# Fitting two helices to a Uma2 family endonuclease

This site on a Uma2 family endonuclease from a Chloroflexota bacterium mixes nonpolar side chains with acidic groups and exposed backbone. A binder has to cover the first without stranding the others away from water or a polar partner.

The target sequence, possibly one domain of the protein: MPDVAFISKARQPEPSHEAHNPNAPDLAVEVLSPSDDPGDLRIKVTNYLAAGTVVWVVDPDKKVVEIHAPGKRADRLGMKETISGGDVLPGFALAVKEVFPG

The starting design, a 77-residue minibinder: SRERRRREARWYKELTPELEPLRADVRAKLRRAEERFAREGSEEDRREVRKYRILDRILPAFIAFAQAMAAILRALL

Predicted structure:
């Protein structure tokens, strides 16, 4: 389960009618813990992308945000860079340094 | 077109009530994590506090953006 997820109901081309995945989120945010298994994370990200979900992987130790979007290479953003909302939140911007507490 | 702007404005307006319960849940978890860390001081507790502080920075940014976009698009109608 993601730490945060939401669905862009107005932007989905057609609602899913399948019972086991009727409303995949448009965006999911995952905050890493040192106890997280890297293999489990890779599987989770793969499943999000297969469902059409953009996922932000937030690494508090490295102070990096990775943006994974279907059909695109991952973007790895550091403290001097800014997160774009991409196609999910066009025009949204958030400086990486503002994600991490002091 | 005007019809597309109406749909977009509605989408951003509906996004806020979707996100507000998530923000409330994160804030409740943060408070509980902070109380636990104050009592026990473990590294696991400290990492939980850090996680929910991060989420508590991201969610208000999403909500503020959704509210701003709804207002902008409504003004263009």
């Amino acid at each position: 389960m993601p730490d945060v997820a939401f669905i862009s109901k107005a932007r989905q081309p057609e609602p899913s009618h399948e019972a086991h995945n009727p409303n995949a989120p448009d965006l999911a945010v995952e905050v890493l813990s040192p106890s997280d298994d890297p293999g489990d994370l890779r599987i989770k990200v793969t499943n999000y992308l297969a469902a059409g979900t953009v996922v932000w992987v937030v690494d508090p130790d490295k102070k990096v945000v990775e943006i994974h979007a279907p059909g695109k290479r991952a973007d790895r953003l550091g403290m001097k860079e800014t997160i774009s909302g991409g196609d999910v939140l066009p025009g949204f911007a958030l400086a990486v340094k503002e994600v991490f507490p002091g | 077109s005007r019809e597309r702007r109406r749909r977009e404005a509605r989408w951003y307006k509906e996004l806020t009530p979707e996100l507000e319960p998530l923000r409330a849940d994160v804030r409740a978890k943060l408070r509980r994590a902070e109380e636990r860390f104050a009592r026990e001081g473990s590294e696991e507790d400290r990492r939980e506090v850090r996680k929910y502080r991060i989420l508590d920075r991201i969610l208000p940014a999403f909500i503020a953006f959704a509210q701003a976009m709804a207002a902008i698009l409504r003004a263009l109608l």

The binder's first helix runs beside target Phe6 to Ala10. Its second crosses the target's strands near Val4 and Val31, passes Glu98 to Pro101, and reaches the loop from Leu89 to Phe92. Every structure and binding verdict here comes from computation, and none from experiment. Each round edits the binder that is best so far, called the reference.

## The strand surface and the Phe92 loop

Round 1 is L15M/L55I/L59I/A61V. In the reference, the three leucines cover target Phe6, Val4 and Val31, while binder Ala61 meets target Phe92 and Leu94. Predicted affinity is lower. Most contacts survive, but binder Ile55 misses target Val4, and binder Glu18 loses its backbone hydrogen bond. Branching close to the helix backbone may fit this surface less well.

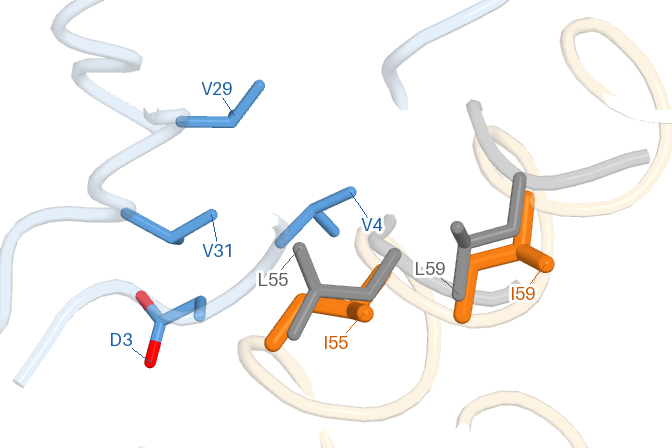
L55I/L59I, with old side chains gray and new ones orange, beside target Asp3, Val4 and Val31 in blue. Throughout, dashed lines are the polar contacts of just the one model drawn; only those that persist from model to model count as bonds in the text.

Round 2, K51V/I58L/L59I/F62L, replaces the lysine paired with target Asp3, the isoleucine on target Val99 and a ring lying among target Trp56, Leu89 and Phe92. The modelled interaction gets weaker. The pose shifts, the salt bridge goes, and binder Leu58 moves to target Val29 and Trp56, suggesting that the helix is seated less well.

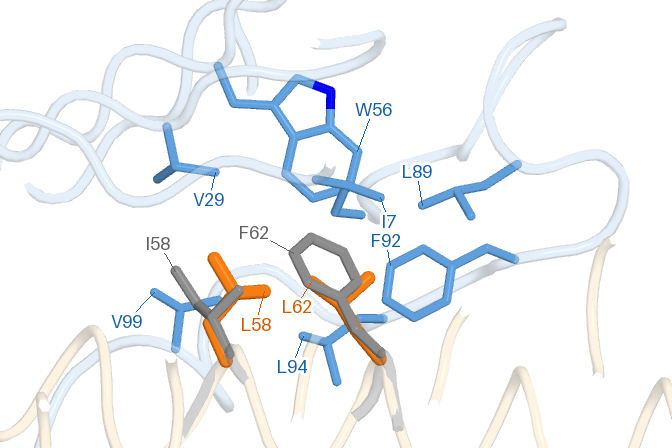
F62L/I58L with target Val29, Trp56, Phe92 and Val99.

In round 3, Y12Q/K51S/I54V/F65Y again changes that lysine, along with binder Ile54, which spans target Val31, Pro60, Phe100 and Pro101. Computed binding goes down. In a shifted pose, the serine and new tyrosine find backbone hydrogen bonds, but the valine falls short of target Pro101. The new bonds apparently do not repay the lost packing and salt bridge.

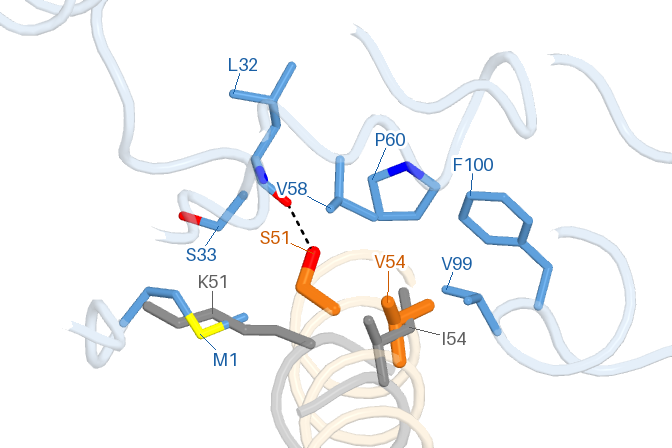
I54V/K51S with target Leu32, Ser33, Pro60 and Phe100.

Round 4 tries R50E/P60K/F62L/M69Q. Of these binder residues, only Arg50, paired with target Asp61, and Phe62 make steady contact. The set is predicted to be neutral, and the reference stays. The glutamate faces a like charge and the leucine keeps only target Phe92. Neighbours may compensate, since binder Arg47 takes over target Asp61 and binder Ile58 reaches target Trp56.

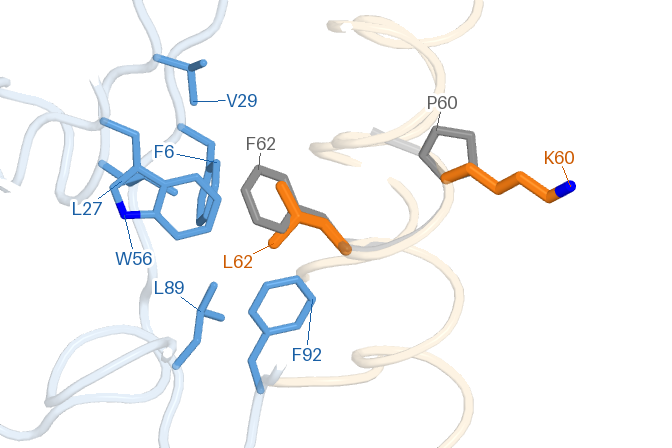
F62L/P60K with target Trp56, Leu89 and Phe92.

Round 5 is E18F/R53L/I58T/F65L. The old residues respectively bond to the target's Ile7 backbone, graze its Pro101, meet its Val99 and cover its Phe92 loop. Predicted affinity is far lower. No reliable pose emerges, so contacts cannot explain the loss.

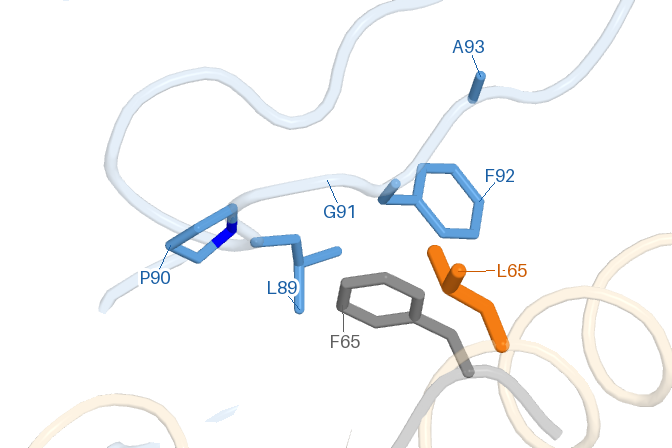
F65L with target Leu89, Gly91 and Phe92.

## Val31 and the target's C-terminal stretch

Round 6, R50K/K51Y/L55F/R57M, takes in binder Leu55, over target Val4 and Val31, and binder Arg57, which bonds to the target's Glu98 backbone and lies along Val99 to Pro101. The edits are expected to reduce affinity. The phenylalanine reaches target Val29, but the methionine keeps only target Val99, and the tyrosine gives up the salt bridge to target Asp3. Those losses plausibly outweigh the added packing.

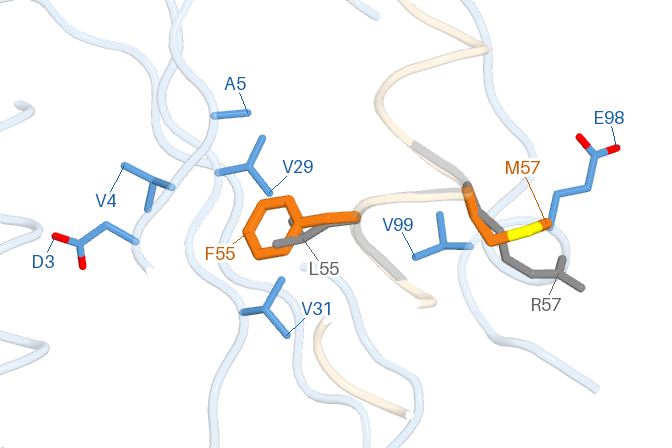
L55F/R57M with target Val29, Val31, Glu98 and Val99.

Round 7 repeats two of those edits in E8Q/R47S/L55F/R57M. Binder Glu8 has no steady partner, and binder Arg47 rests against target Pro34. Again the modelled interaction gets weaker. The serine and methionine only brush the target. Two losses cast suspicion on L55F/R57M, perhaps through the missing arginine hydrogen bond, although neither edit is isolated.

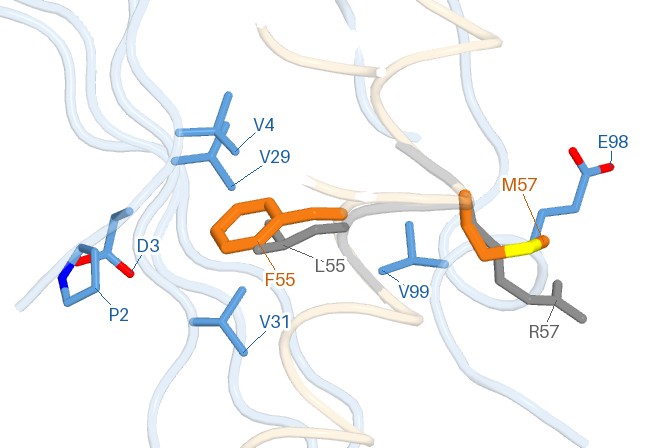
L55F/R57M with target Asp3, Val4, Val31 and Val99.

Round 8 brings L15Y/K51R/L55A/L59S, replacing the leucines over target Phe6, Val31 and Val4 and the lysine at target Asp3. Computed binding falls sharply. The arginine preserves the salt bridge and the tyrosine bonds to the target's Ser8 backbone, but alanine and serine scarcely reach the strands. Uncovering those valines is a likely cost.

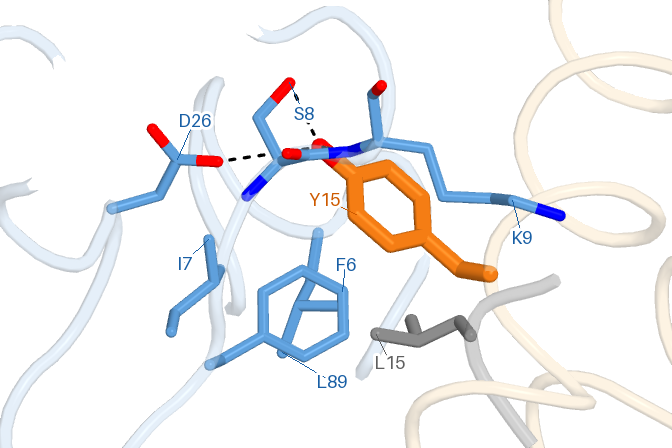
L15Y with target Phe6, Ile7 and Ser8.

With E8D/L55T/R57W/L59F, round 9 revisits the leucines on target Val4 and the arginine along the target's C-terminal stretch. The combination is predicted to be strongly deleterious. Tryptophan retains the hydrogen bond to target Glu98, so that bond alone is not enough. The threonine loses both target valines, and binder positions 54 and 57 lose target Phe100, pointing to poorer nonpolar packing.

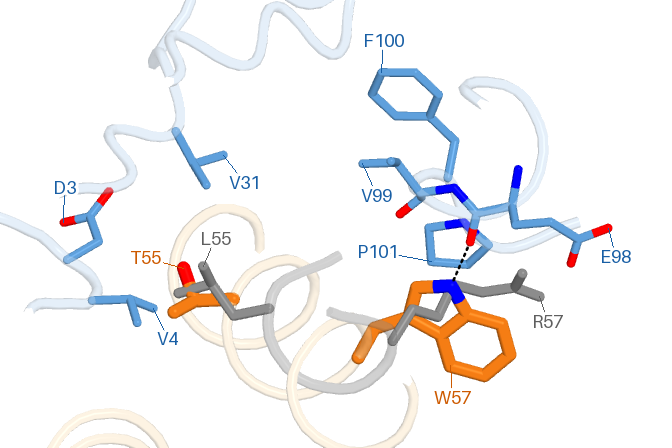
R57W/L55T with target Asp3, Val31, Glu98 and Phe100.

## From Phe6 across to Pro101

Round 10 is R10Q/E14D/L22K/R53Q. Binder Arg10 and Glu14 have no steady partners, while the leucine skims target Val4 and Ala5, and binder Arg53 skims target Pro101. Predicted affinity is higher, and all four edits enter the reference. Binder Lys22 now lies against target Phe6, and binder Gln53 against target Pro101, while the first helix rearranges its contacts around target Ile7 and Ser8. Long polar side chains may suit these margins, offering carbon for packing while their tips stay solvated.

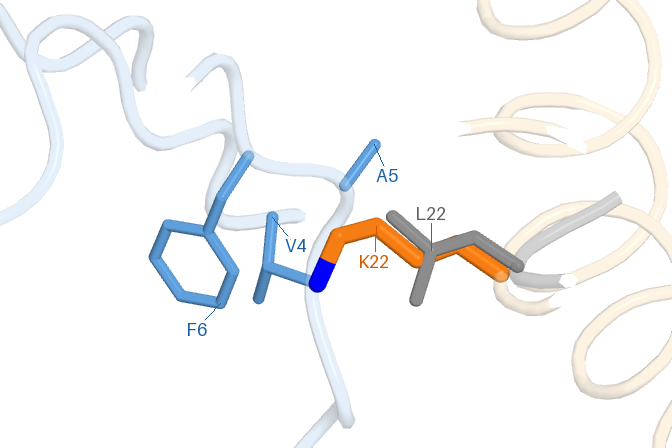
L22K with target Val4, Ala5 and Phe6.

Round 11 applies D25E/Q53I/R57W/L59R to this new reference. Here binder Gln53 meets target Pro101, binder Arg57 bonds to the backbone of target Glu98 and Phe100, and the other two lack steady contacts. The modelled interaction gets much weaker. With no trustworthy pose the cause is open, though both designs containing R57W have fared badly.

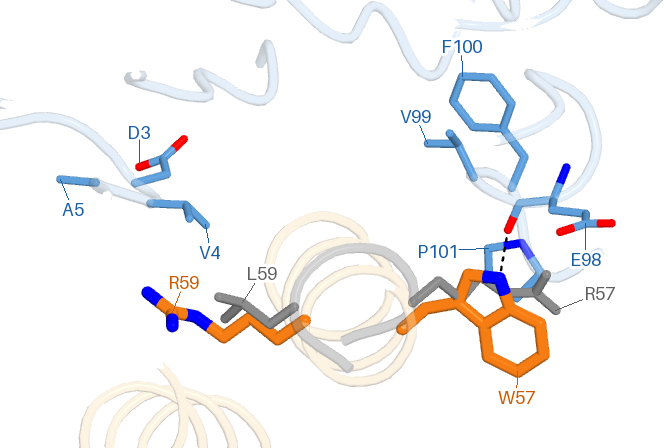
R57W/L59R with target Val4, Glu98 and Phe100.

Round 12, Y12F/R47F/R57Y/F62Y, changes that same arginine, binder Arg47, now paired with target Asp61, and the ring beside target Trp56 and Phe92. This is expected to reduce affinity greatly. The salt bridge from position 47 and the backbone bonds from 57 vanish, and binder Tyr62 moves toward target Phe6. Aromatic rings seem poor substitutes for these arginines, and a hydroxyl may be unwelcome in the nonpolar patch.

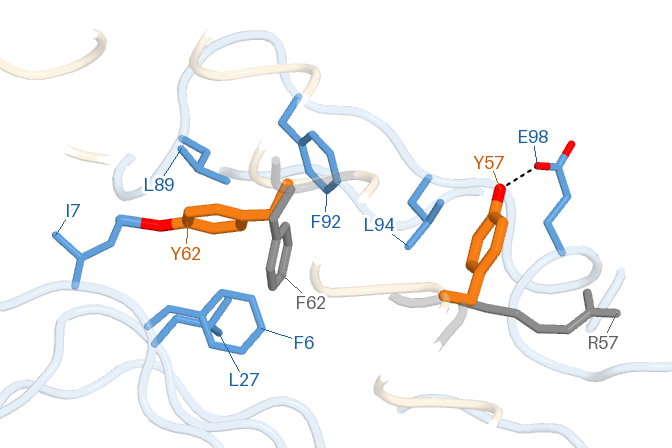
F62Y/R57Y with target Phe6, Leu89, Leu94 and Glu98.

In round 13, L15M/Q53D/L55I/I58L alters residues touching target Ile7, Pro101, Val31 and Val99, respectively. Computed binding goes down. The last three keep their partners, but the methionine leaves target Ile7, and binder Glu18 loses its hydrogen bonds to target Ser8. The cost may lie in the first helix or in subtler changes of shape.

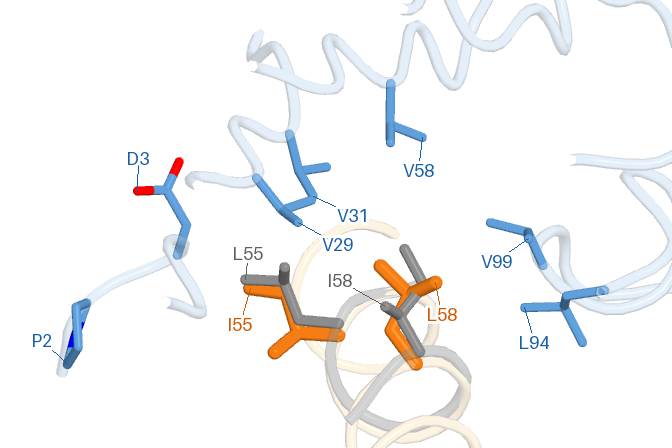
I58L/L55I with target Asp3, Val31 and Val99.

## The loop from Leu89 to Phe92

Round 14 tests K22I/V26S/F62I/F65S. The lysine sits on target Phe6, and both phenylalanines contact target Leu89 and Phe92. Predicted affinity drops. Binder Ile22 hardly reaches the target, and binder Ser65 retains only target Phe92. Thinner coverage of both regions is a reasonable explanation.

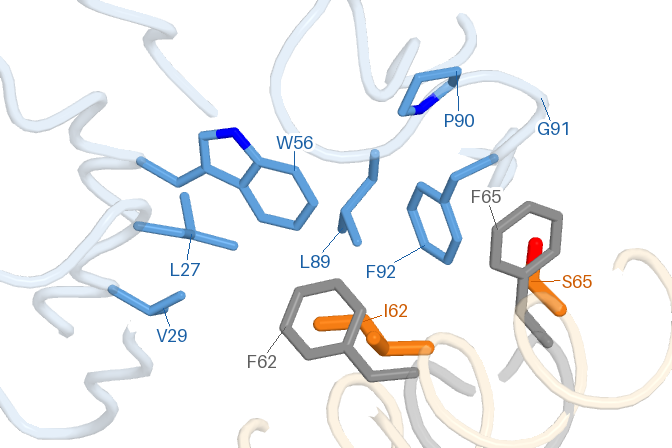
F62I/F65S with target Trp56, Leu89 and Phe92.

Round 15, K22W/E48L/A61G/F65Y, returns to binder Lys22 and Phe65 and adds the alanine against target Phe92 and Leu94. The edits are predicted to be deleterious. Tryptophan and tyrosine gain backbone hydrogen bonds to target Ala5 and Pro90, but glycine has almost no contact. Losing the methyl group could cost both packing and helix stability.

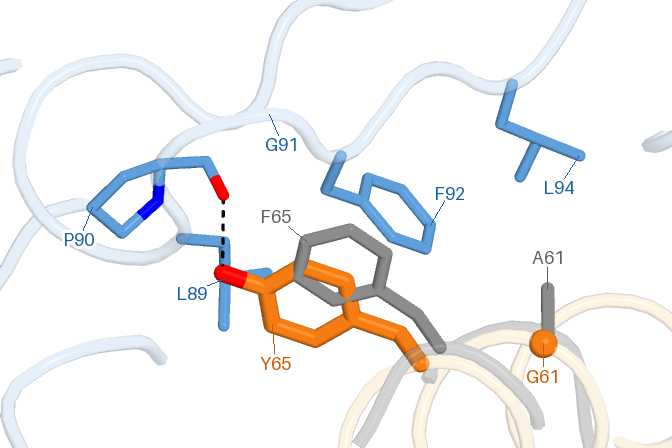
F65Y/A61G with target Pro90, Phe92 and Leu94.

Round 16 is Y12K/L19R/F62L/F65N, replacing a tyrosine at the loop's fringe, a leucine on target Phe6 and both rings on the loop. Computed binding goes down steeply. The pose shifts, neither new positive charge finds a steady partner, and binder positions 62 and 65 release target Leu89. The asparagine bonds to the target's Pro90 backbone, probably a poor trade for so much nonpolar contact.

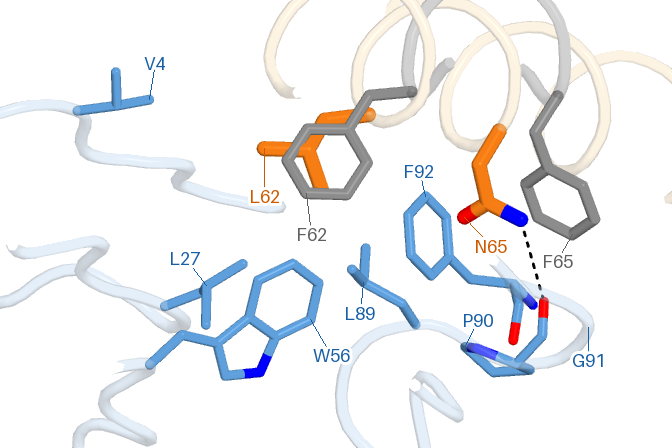
F62L/F65N with target Leu89, Pro90 and Phe92.

## The central patch and its flanks

Round 17 makes E48D/I54L/L55I/I58E. Binder Glu48 has no steady contact, but the other three together cover target Val31, Val58, Pro60 and Val99 to Pro101. Predicted affinity is much lower. The binder adopts a different pose, with none of the three properly engaged. The expense of burying a carboxylate at position 58 is a likely cause, though it is not tested alone.

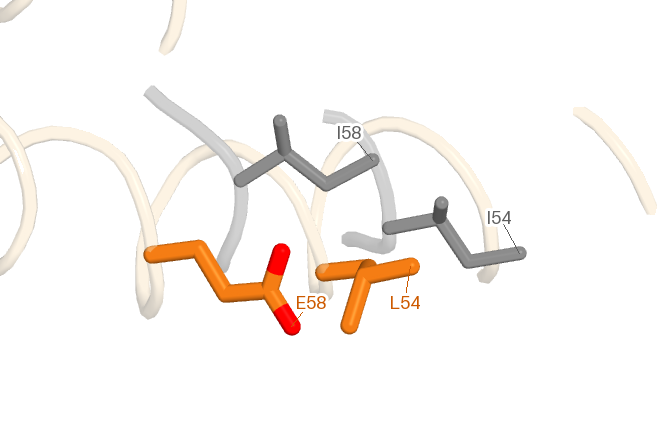
I54L/I58E with the old binder laid onto the new pose and no target residue near enough to draw.

Round 18 tries E8M/W11A/E48A/F62V. Neither glutamate has a steady partner, the tryptophan touches target Ile7, Ala10 and Leu89, and the phenylalanine touches target Leu27, Trp56, Leu89 and Phe92. The modelled interaction gets stronger, and all four edits are kept. The methionine reaches target Ala10 and Gln12, binder Ala11 meets target Lys9 and Ala10, and the valine holds target Leu89 and Phe92. Binder Arg7 also gains a salt bridge to target Glu14. Removing bulk may let the first helix settle along more of the target, but no single edit can take the credit.

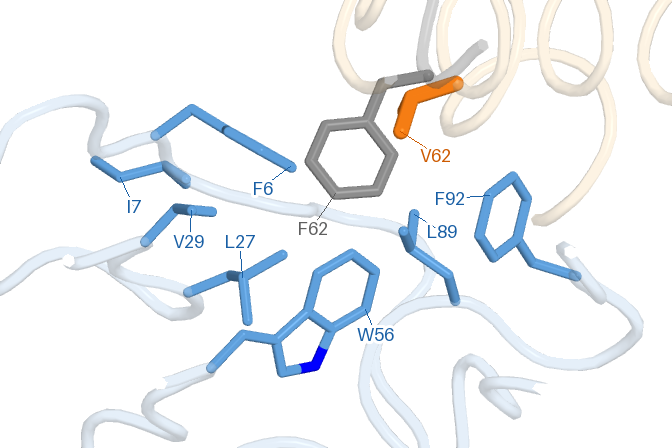
F62V with target Trp56, Leu89 and Phe92.

## The interface as a whole

The best design combines rounds 10 and 18, giving E8M/R10Q/W11A/E14D/L22K/E48A/R53Q/F62V. Its interface is confidently modelled, and its predicted affinity is higher than that of the start.

Its sequence: SRERRRRMAQAYKDLTPELEPKRADVRAKLRRAEERFAREGSEEDRRAVRKYQILDRILPAVIAFAQAMAAILRALL

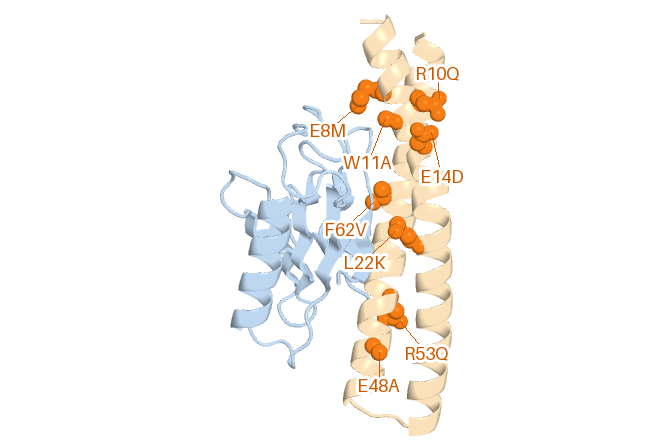
The final complex, with the target pale blue, the binder pale orange and side chains that differ from the start as orange spheres.

The predictions favor an aliphatic centre, with binder Ile54, Leu55, Ile58 and Leu59 covering the target's strand valines and its Val99 to Pro101. Every set that changes these positions loses ground, most severely when it puts polar or charged residues there. On the target's Phe92 loop, they favor a small Ala61 and an aromatic Phe65 from the binder. Binder position 62 can do without a ring, since leucine appears there in a neutral design and valine in the best.

Around that centre, the favored binder sets Arg47 and Arg50 against target Asp61, and Lys51 against target Asp3, although Arg50 seems dispensable when Arg47 steps in. Binder Arg57 combines backbone hydrogen bonds with packing, and no design replacing it holds up. On the first helix, the best model covers target Phe6 with binder Leu15, Glu18, Leu19 and Lys22, and meets target Lys9 and Ala10 with binder Met8, a small Ala11 and Asp14.

Because the edits come in groups, these preferences are inferences. The predictions argue against making the centre polar, replacing binder Arg57, or trading nonpolar coverage for an extra hydrogen bond. They favor keeping the centre intact and refining the fit at its margins.